# Reshaping a nanobody against LSm6

The starting design was a 125-residue nanobody directed at the U6 snRNA-associated Sm-like protein LSm6 from Allomyces macrogynus. All structures and effects on binding described here were computed, and none was measured.

Target sequence: MSSTSAISAPAAPATAPRKSPAEFVTTTIGSHVVVKLHSGIEYHGRLTCLDGYMNIVLEDTHEVADGRVTNKYGDAFVRGNNVLYIAKSSP

Starting nanobody: QVQLVESGGGSVQAGGSLRLSCVASGDISSIYIMGWFRQAPGKEREGVAALITRDGRTYYADSVKGRFTVSLDNAKNTVYLQMNSLKPEDTALYYCAASSEGILGILGPPGYDYWGQGTQVTVSA

This is the structural model for those sequences.
């Protein structure tokens, strides 16, 4: 009955098998992830923040280069322009 | 080119408070994180508090949580460190720092590419 605003325009995002970028962020915050950089370096940690510019904060973070852990950080910031992808991982 | 100027250091008795200020000037649009670091004689420089400039999220060393608060006044390009319940262990030279780099440990000194000259905080027992 009520007129549907632009908010309802993305009714297709209710499709369960497919996630929008916003749904990926929402369901991934708090999970352990791998952040792969264009350089090939990986950061492994718990995702605590991901913004619309792909800036990332991780906790309990370690850096992996060439298959080896090369550094450990507490909270780490990764600017989005360096990121190739983010994927959930097992703890 | 970013320049950072700290102020507000001084001497205070344990239990007292101080507020440090850091004014940023120059090409500050490239700065993603600002933070406070400290170095006591004979010790390595350590992160105290940091703030992500875009969204205001803050991070603190465990030793200062609940006592120190970092904040940013965007209109004045000034970051503050409110230090309450000061202890003699807080005695150190305090540095303001900023990062334009895209990858860093938030409280780790290596990721910060701009530094102030420091302001001394002395807390007597």

Residues are numbered sequentially along each chain, without an antibody numbering scheme. The nanobody's CDR3 lay along a target strand and the loop after it, with Gly102, Leu104 and Ile106 making backbone-to-backbone hydrogen bonds to the target's Arg79, Phe77 and Asp75, respectively. Between them, Ile103 rested against the target's Leu37, Tyr43 and Asn82.

Tyr32 and Ile33 of CDR1 and Ile52 of CDR2 gathered around the target's Phe77, and Tyr32 also hydrogen-bonded to Arg79. Elsewhere in CDR2, Arg54 met the target's Tyr53, Arg57 met Cys49, and Tyr59 met Val57 and Asp75. This design served as the first lead, and each candidate was built from the current lead and compared with it.

1. The first candidate combined I33P in CDR1 with E101K in CDR3 and was predicted to bind far better. Pro33 kept isoleucine's contact with the target's Phe77. Glu101 had lacked a steady partner, whereas Lys101 made a backbone hydrogen bond to the target's Arg79. The nanobody's Ser99 and Tyr32 gained similar bonds, with Tyr32 giving up its earlier contacts, and Tyr59 gained a hydrogen bond to the target's Asp75. Proline may have steadied CDR1, and removing an acid may have suited a target bearing Asp75, but this candidate could not separate the effects. Both replacements were carried forward.

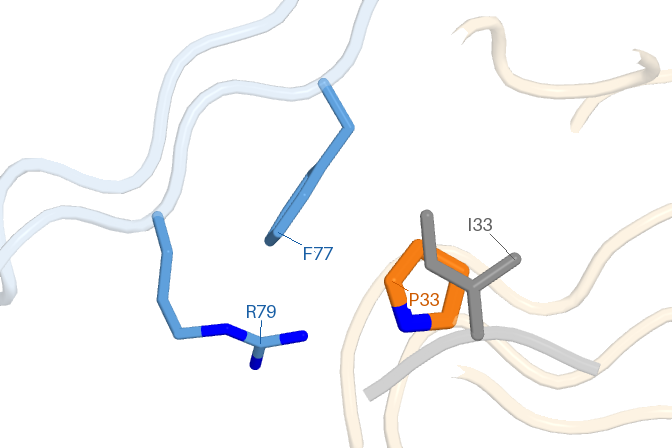
I33P beside the target's Phe77 and Arg79, with the old side chain in gray, the new one in orange and target residues in blue. These views use one predicted model apiece and draw its polar contacts as dashes; the text goes by what most predictions agree on, which may be fewer bonds.

2. I103V in CDR3 was predicted to be very harmful. Ile103 had nestled among the target's Tyr43, Tyr73 and Val78, and with valine, one carbon smaller, the nanobody could not be placed reliably. The fit appeared sensitive in this sequence context, though no dependable structure showed why.

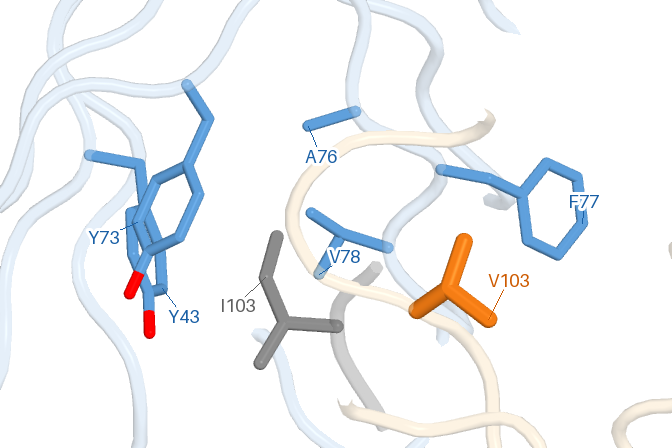
I103V with the target's Tyr43, Tyr73, Ala76, Phe77 and Val78.

3. With I106K, also in CDR3, the nanobody was expected to be a much weaker binder. Ile106 had covered the target's Val57, Asp75, Ala76 and Phe77, while the variant found no trustworthy binding position. Despite the nearby aspartate, a charged side chain was probably a poor match for this largely nonpolar patch.

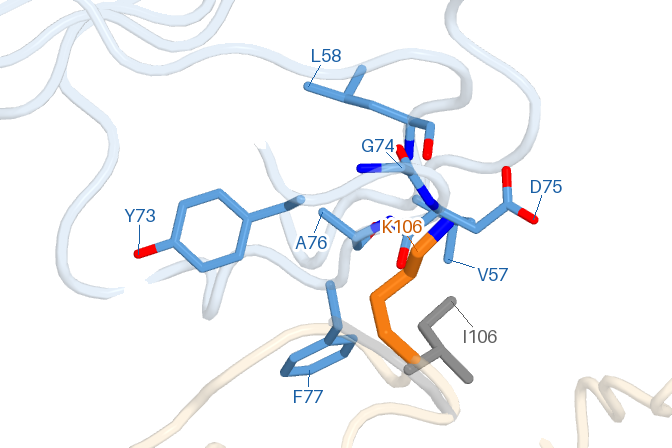
I106K laid onto the earlier design's pose, near the target's Val57, Asp75, Ala76 and Phe77.

4. G105K, one position earlier, was predicted to be beneficial. Like the glycine, Lys105 only grazed the target's Tyr73, Asp75 and Ala76, while the nanobody's Tyr32 regained contact with Phe77. The local contacts explained little, although a less flexible backbone or a longer-range attraction to Asp75 could have contributed. This candidate became the current lead.

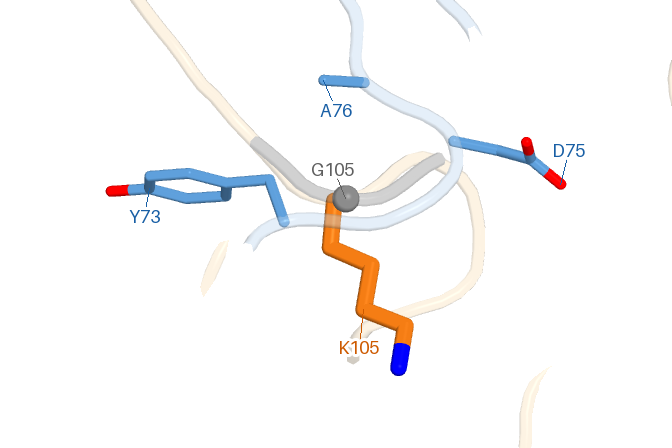
G105K alongside the target's Tyr73, Asp75 and Ala76.

5. Pairing L104I with I106V in CDR3 gave a candidate predicted to bind worse. Both positions kept their backbone hydrogen bonds, and Ile104 leaned on the target's Phe77 as leucine had. The shorter Val106, however, no longer reached the target's Val57. That loss was a plausible cause, though neither replacement was tested alone.

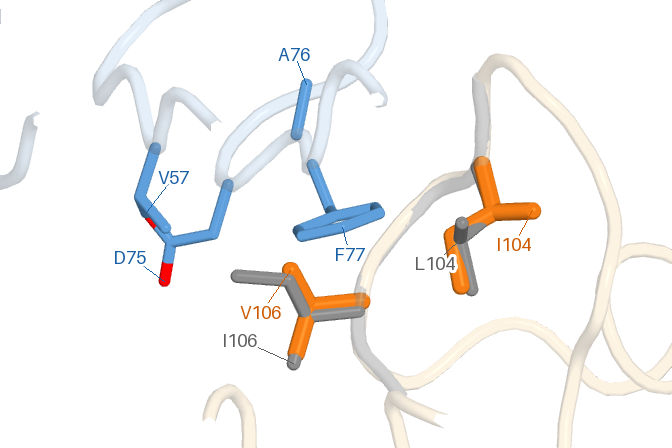
I106V and L104I with the target's Val57, Asp75, Ala76 and Phe77.

6. Y32R in CDR1 and S100D in CDR3 were together predicted to be deleterious. Ser100 had only brushed the target's Arg79, and Asp100 formed a salt bridge and a backbone hydrogen bond with it. But Tyr32 had hydrogen-bonded to the target's Asn55 and Arg79 and lain against Phe77, whereas Arg32 merely skimmed Phe77. CDR2 contacts shifted too, with Ile52 leaving Phe77. The new charge pair apparently did not make up for these losses.

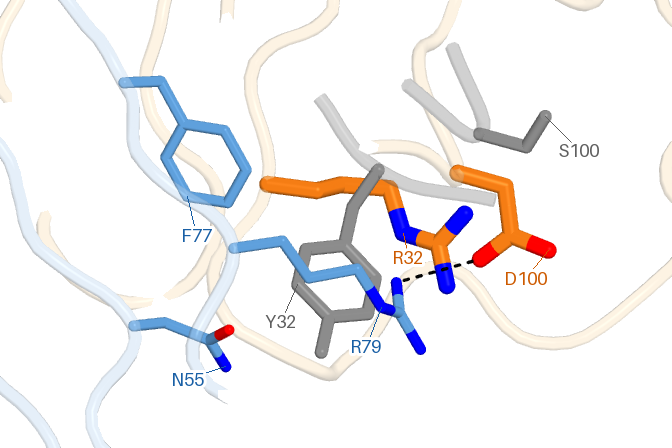
Y32R and S100D near the target's Asn55, Phe77 and Arg79.

7. The I103P candidate was predicted to bind far worse. Pro103 kept contact with the target's Tyr43 but exchanged Tyr73 for Val78. Its neighbor Gly102 lost the backbone bond to the target's Arg79, and Tyr59 lost its bond to Asp75. Proline restricts the backbone and has no amide hydrogen, so it probably disturbed the pairing of CDR3 with the target.

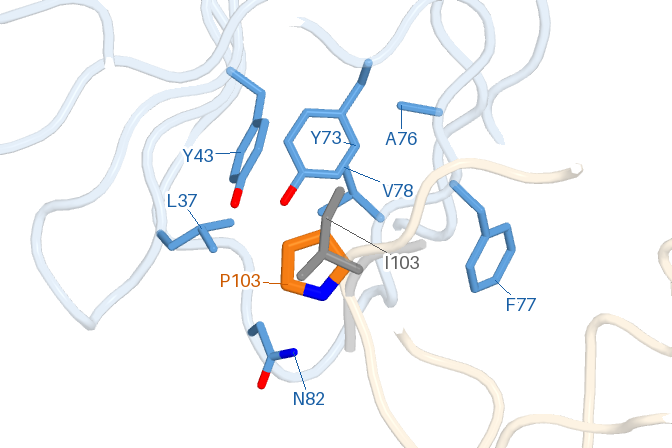
I103P among target residues including Tyr43, Tyr73 and Val78.

8. I103N was predicted to be strongly deleterious. Asn103 touched the target's Tyr43 and Val78, lost isoleucine's contact with Tyr73 and gained no hydrogen bond. A polar amide is costly to shield from water without a partner, which may explain the result.

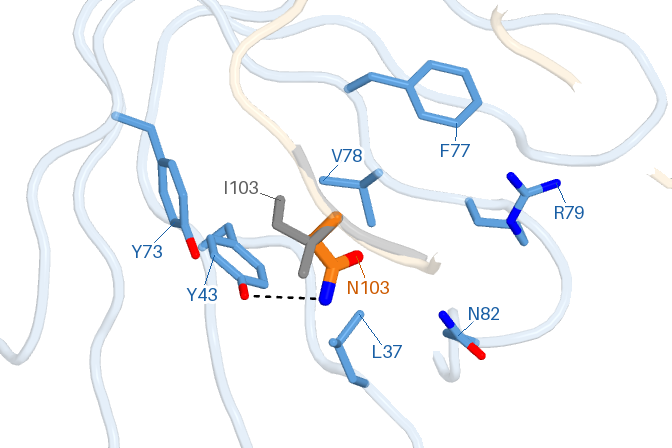
I103N with the target's Tyr43, Tyr73, Val78 and neighboring residues.

9. G102N in CDR3 was expected to make a much weaker binder. Asn102 touched the target's Val78 and hydrogen-bonded to Asn82 and the backbone of Arg79. However, glycine's backbone-to-backbone bond with Arg79 disappeared, as did the bond from the nanobody's Tyr59 to Asp75. The close approach of the two backbones may depend on glycine's small size and flexibility.

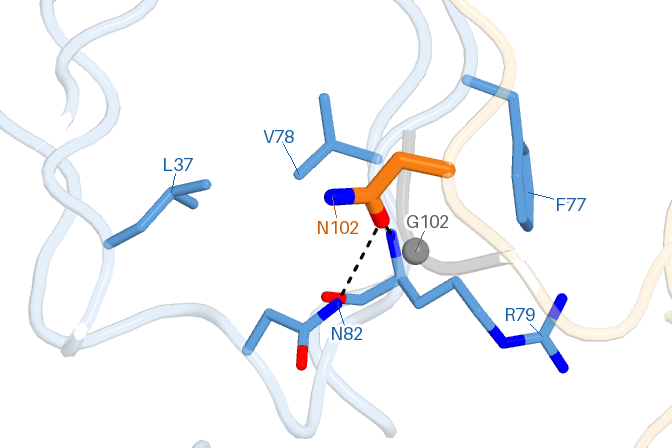
G102N beside the target's Val78, Arg79 and Asn82.

10. For I106T, the prediction was much worse binding. Thr106 preserved the backbone bond to the target's Asp75 and still touched Ala76 and Phe77, but it lost isoleucine's side-chain contacts with Val57 and Asp75. Smaller and more polar, threonine likely covered the patch less well.

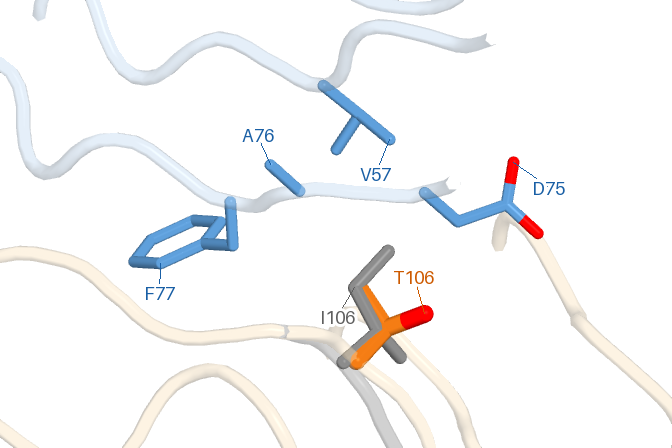
I106T facing the target's Val57, Asp75, Ala76 and Phe77.

11. The CDR3 replacements S100A and K101E were jointly predicted to be very harmful. Ala100 gained a backbone hydrogen bond to the target's Arg79, but Glu101 lost the one lysine had made and only brushed Arg79 and Asn81. The nanobody's Tyr59 also lost its bond to Asp75. Restoring the acid produced no salt bridge with Arg79 and may have unsettled the loop, though alanine's share remained unknown.

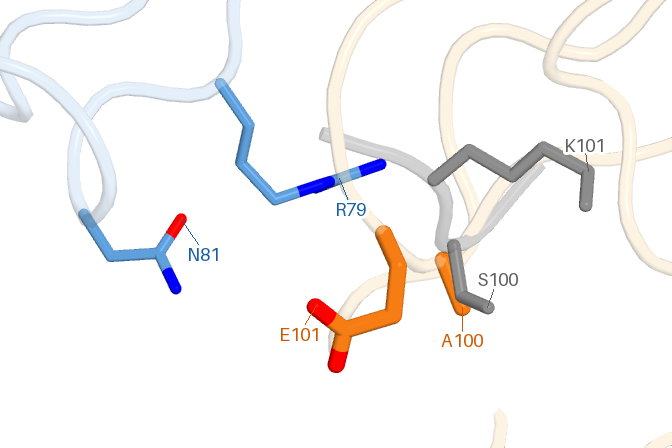
K101E and S100A near the target's Arg79 and Asn81.

12. A candidate carrying Y32F, P33I and K105G was predicted to bind far worse. Phe32 lay against the target's Phe77 and Arg79 but lacked tyrosine's hydrogen bonds to Asn55 and Arg79. Ile33 still touched Phe77, and Gly105 stayed at the margin. The nanobody's Ser99 and Lys101 lost their bonds to Arg79, and Tyr59 its bond to Asp75. This suggested a loosened interface, without singling out any one replacement.

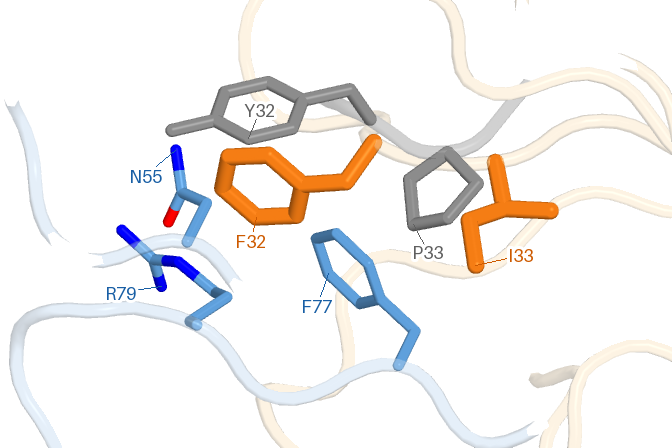
Y32F and P33I with the target's Asn55, Phe77 and Arg79.

13. Combining P33Q, S100Y and K101F was predicted to be highly deleterious. The original residues had sat by the target's Phe77 and Arg79, and no reliable arrangement emerged for the variant. Two aromatic rings might have crowded CDR3, or glutamine might have altered CDR1, but there were no dependable contacts to decide between these ideas.

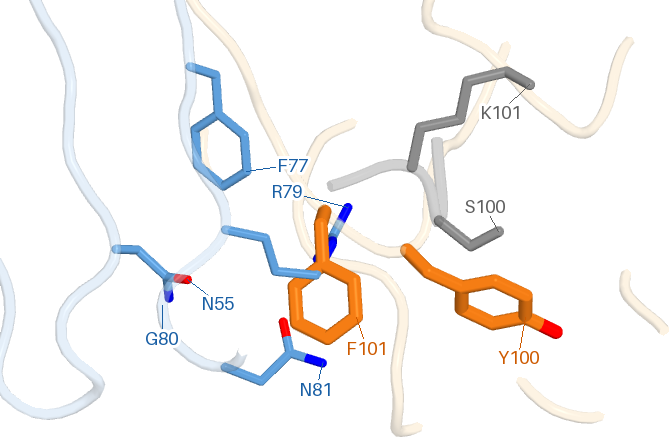
K101F and S100Y laid onto the earlier design's pose, around the target's Phe77, Arg79 and Asn81.

14. P33I on its own was expected to yield a far weaker binder. Pro33 had rested on the target's Phe77, and with isoleucine restored, the nanobody's placement became uncertain. Because isoleucine had reached Phe77 in other designs, proline's advantage probably lay in shaping CDR1.

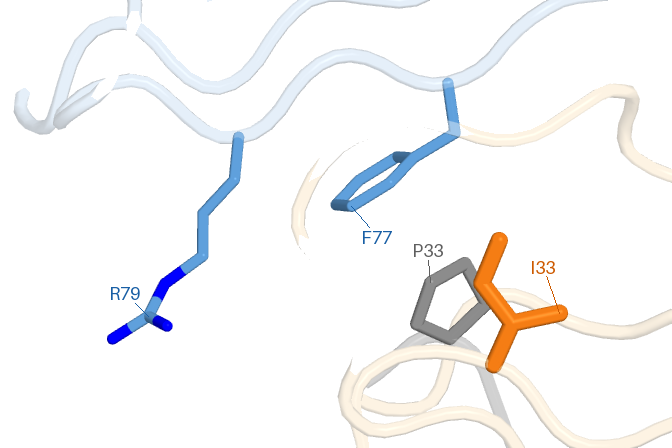
P33I next to the target's Phe77 and Arg79.

15. K101G was predicted to bind much worse. Gly101 retained the backbone bond to the target's Arg79, while the nanobody's Tyr59 shifted from Asp75 to Val57. The unchanged local bond could not explain the drop. Lysine may have helped through its charge or by limiting the loop's flexibility.

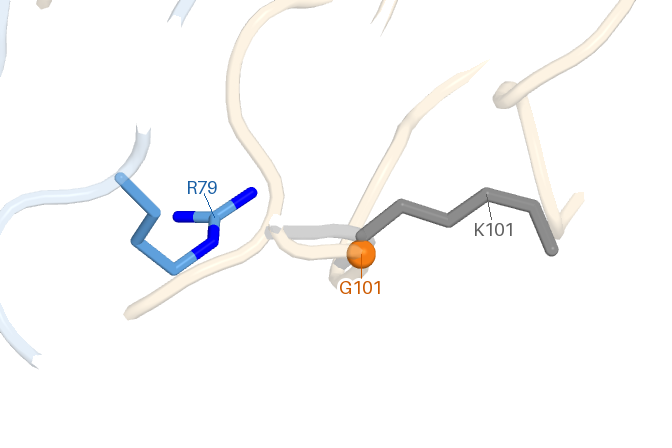
K101G beside the target's Arg79.

16. The CDR3 trio S99T, I103V and L104I was predicted to bind better. Thr99 kept the backbone bond to the target's Arg79, and Ile104 kept both the bond and the side-chain contact with Phe77. Val103 touched the target's Val78 as well as Tyr43 and Tyr73. Valine alone had fared badly in candidate 2, before Lys105 was present, so its effect seemed to depend on its neighbors. All three new residues branch at the beta carbon, which favors an extended backbone and might have suited the strand pairing. They entered the current lead together.

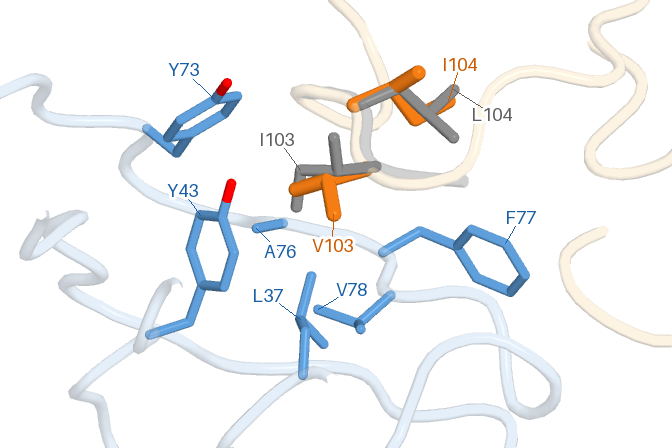
I103V and L104I with the target's Tyr43, Tyr73, Phe77 and Val78.

17. T53R in CDR2 with I106S in CDR3 was predicted to be very harmful. Thr53 had only grazed the target's Asp51, whereas Ile106 had covered the patch around Val57 and Phe77. The variant could not be positioned with confidence. A small, polar serine fitted the pattern of earlier losses at 106, although arginine may also have contributed.

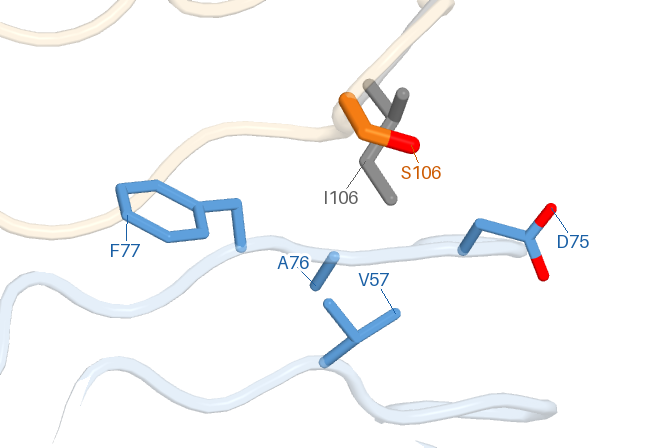
I106S near the target's Val57, Asp75, Ala76 and Phe77.

18. With P33L, the nanobody was predicted to bind far worse. Leu33 still touched the target's Phe77, but the nanobody's Tyr32 traded its backbone hydrogen bond to Arg79 for other contacts with that residue. Thr99 lost its bond to Arg79, and Tyr59 its bond to Asp75. Again, proline appeared to organize its surroundings in a way that a larger nonpolar residue did not.

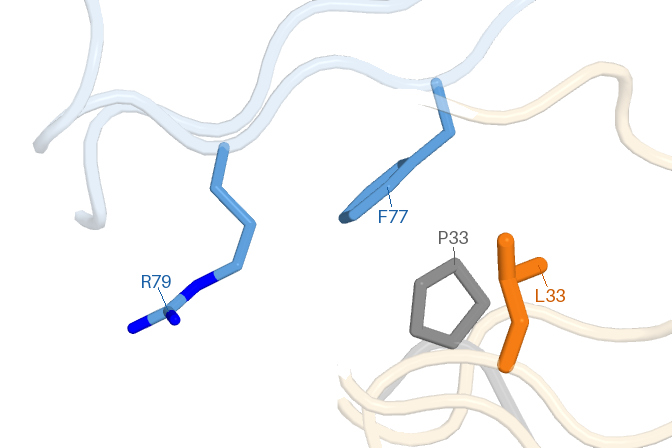
P33L with the target's Phe77 and Arg79.

19. S30L in CDR1 and Y59F in CDR2 were together predicted to be neutral, and the current lead was retained. Ser30 had scarcely reached the target's Arg79, and Leu30 had no steady partner. Phe59 stayed against the target's Asp75 without tyrosine's hydrogen bond. That bond had vanished in several poorer candidates, but this result suggested that its loss was more a symptom than a cause.

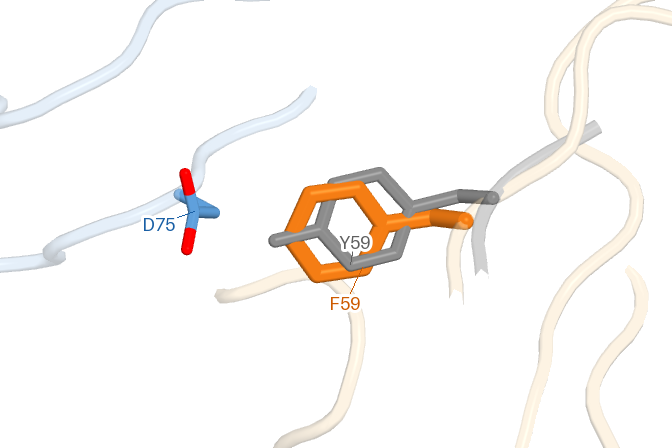
Y59F beside the target's Asp75.

The best design overall was candidate 16, carrying I33P, S99T, E101K, I103V, L104I and G105K. It was predicted to bind far better than the starting nanobody, with a confidently modelled interface.

Final nanobody: QVQLVESGGGSVQAGGSLRLSCVASGDISSIYPMGWFRQAPGKEREGVAALITRDGRTYYADSVKGRFTVSLDNAKNTVYLQMNSLKPEDTALYYCAATSKGVIKILGPPGYDYWGQGTQVTVSA

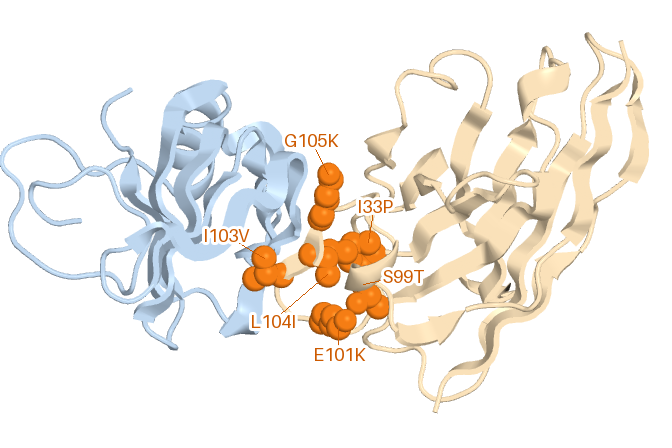
The whole final complex, with the target in pale blue, the nanobody in pale orange and side chains that differ from the start as orange spheres.

For this target, the predictions favored a CDR3 that paired its backbone with the stretch from Asp75 to Arg79, through nanobody positions 102, 104 and 106. Glycine suited 102. Position 103 called for a branched nonpolar side chain facing the target's Tyr43, Tyr73 and Val78, with valine succeeding only alongside other replacements. Leucine or isoleucine served at 104, and isoleucine at 106 was long enough to reach the target's Val57.

Around that core, the predictions favored Tyr32, Pro33 and Ile52 against the target's Phe77, backbone hydrogen bonds from positions 99 to 101 to Arg79, and lysines at 101 and 105. The hydroxyl of Tyr59 appeared dispensable. They argued against replacing Pro33, putting glycine or glutamate at 101, asparagine at 102, proline or asparagine at 103, and shorter, polar or charged residues at 106. New side-chain hydrogen bonds or salt bridges did not improve predicted binding when backbone pairing or the contacts around Phe77 were lost with them.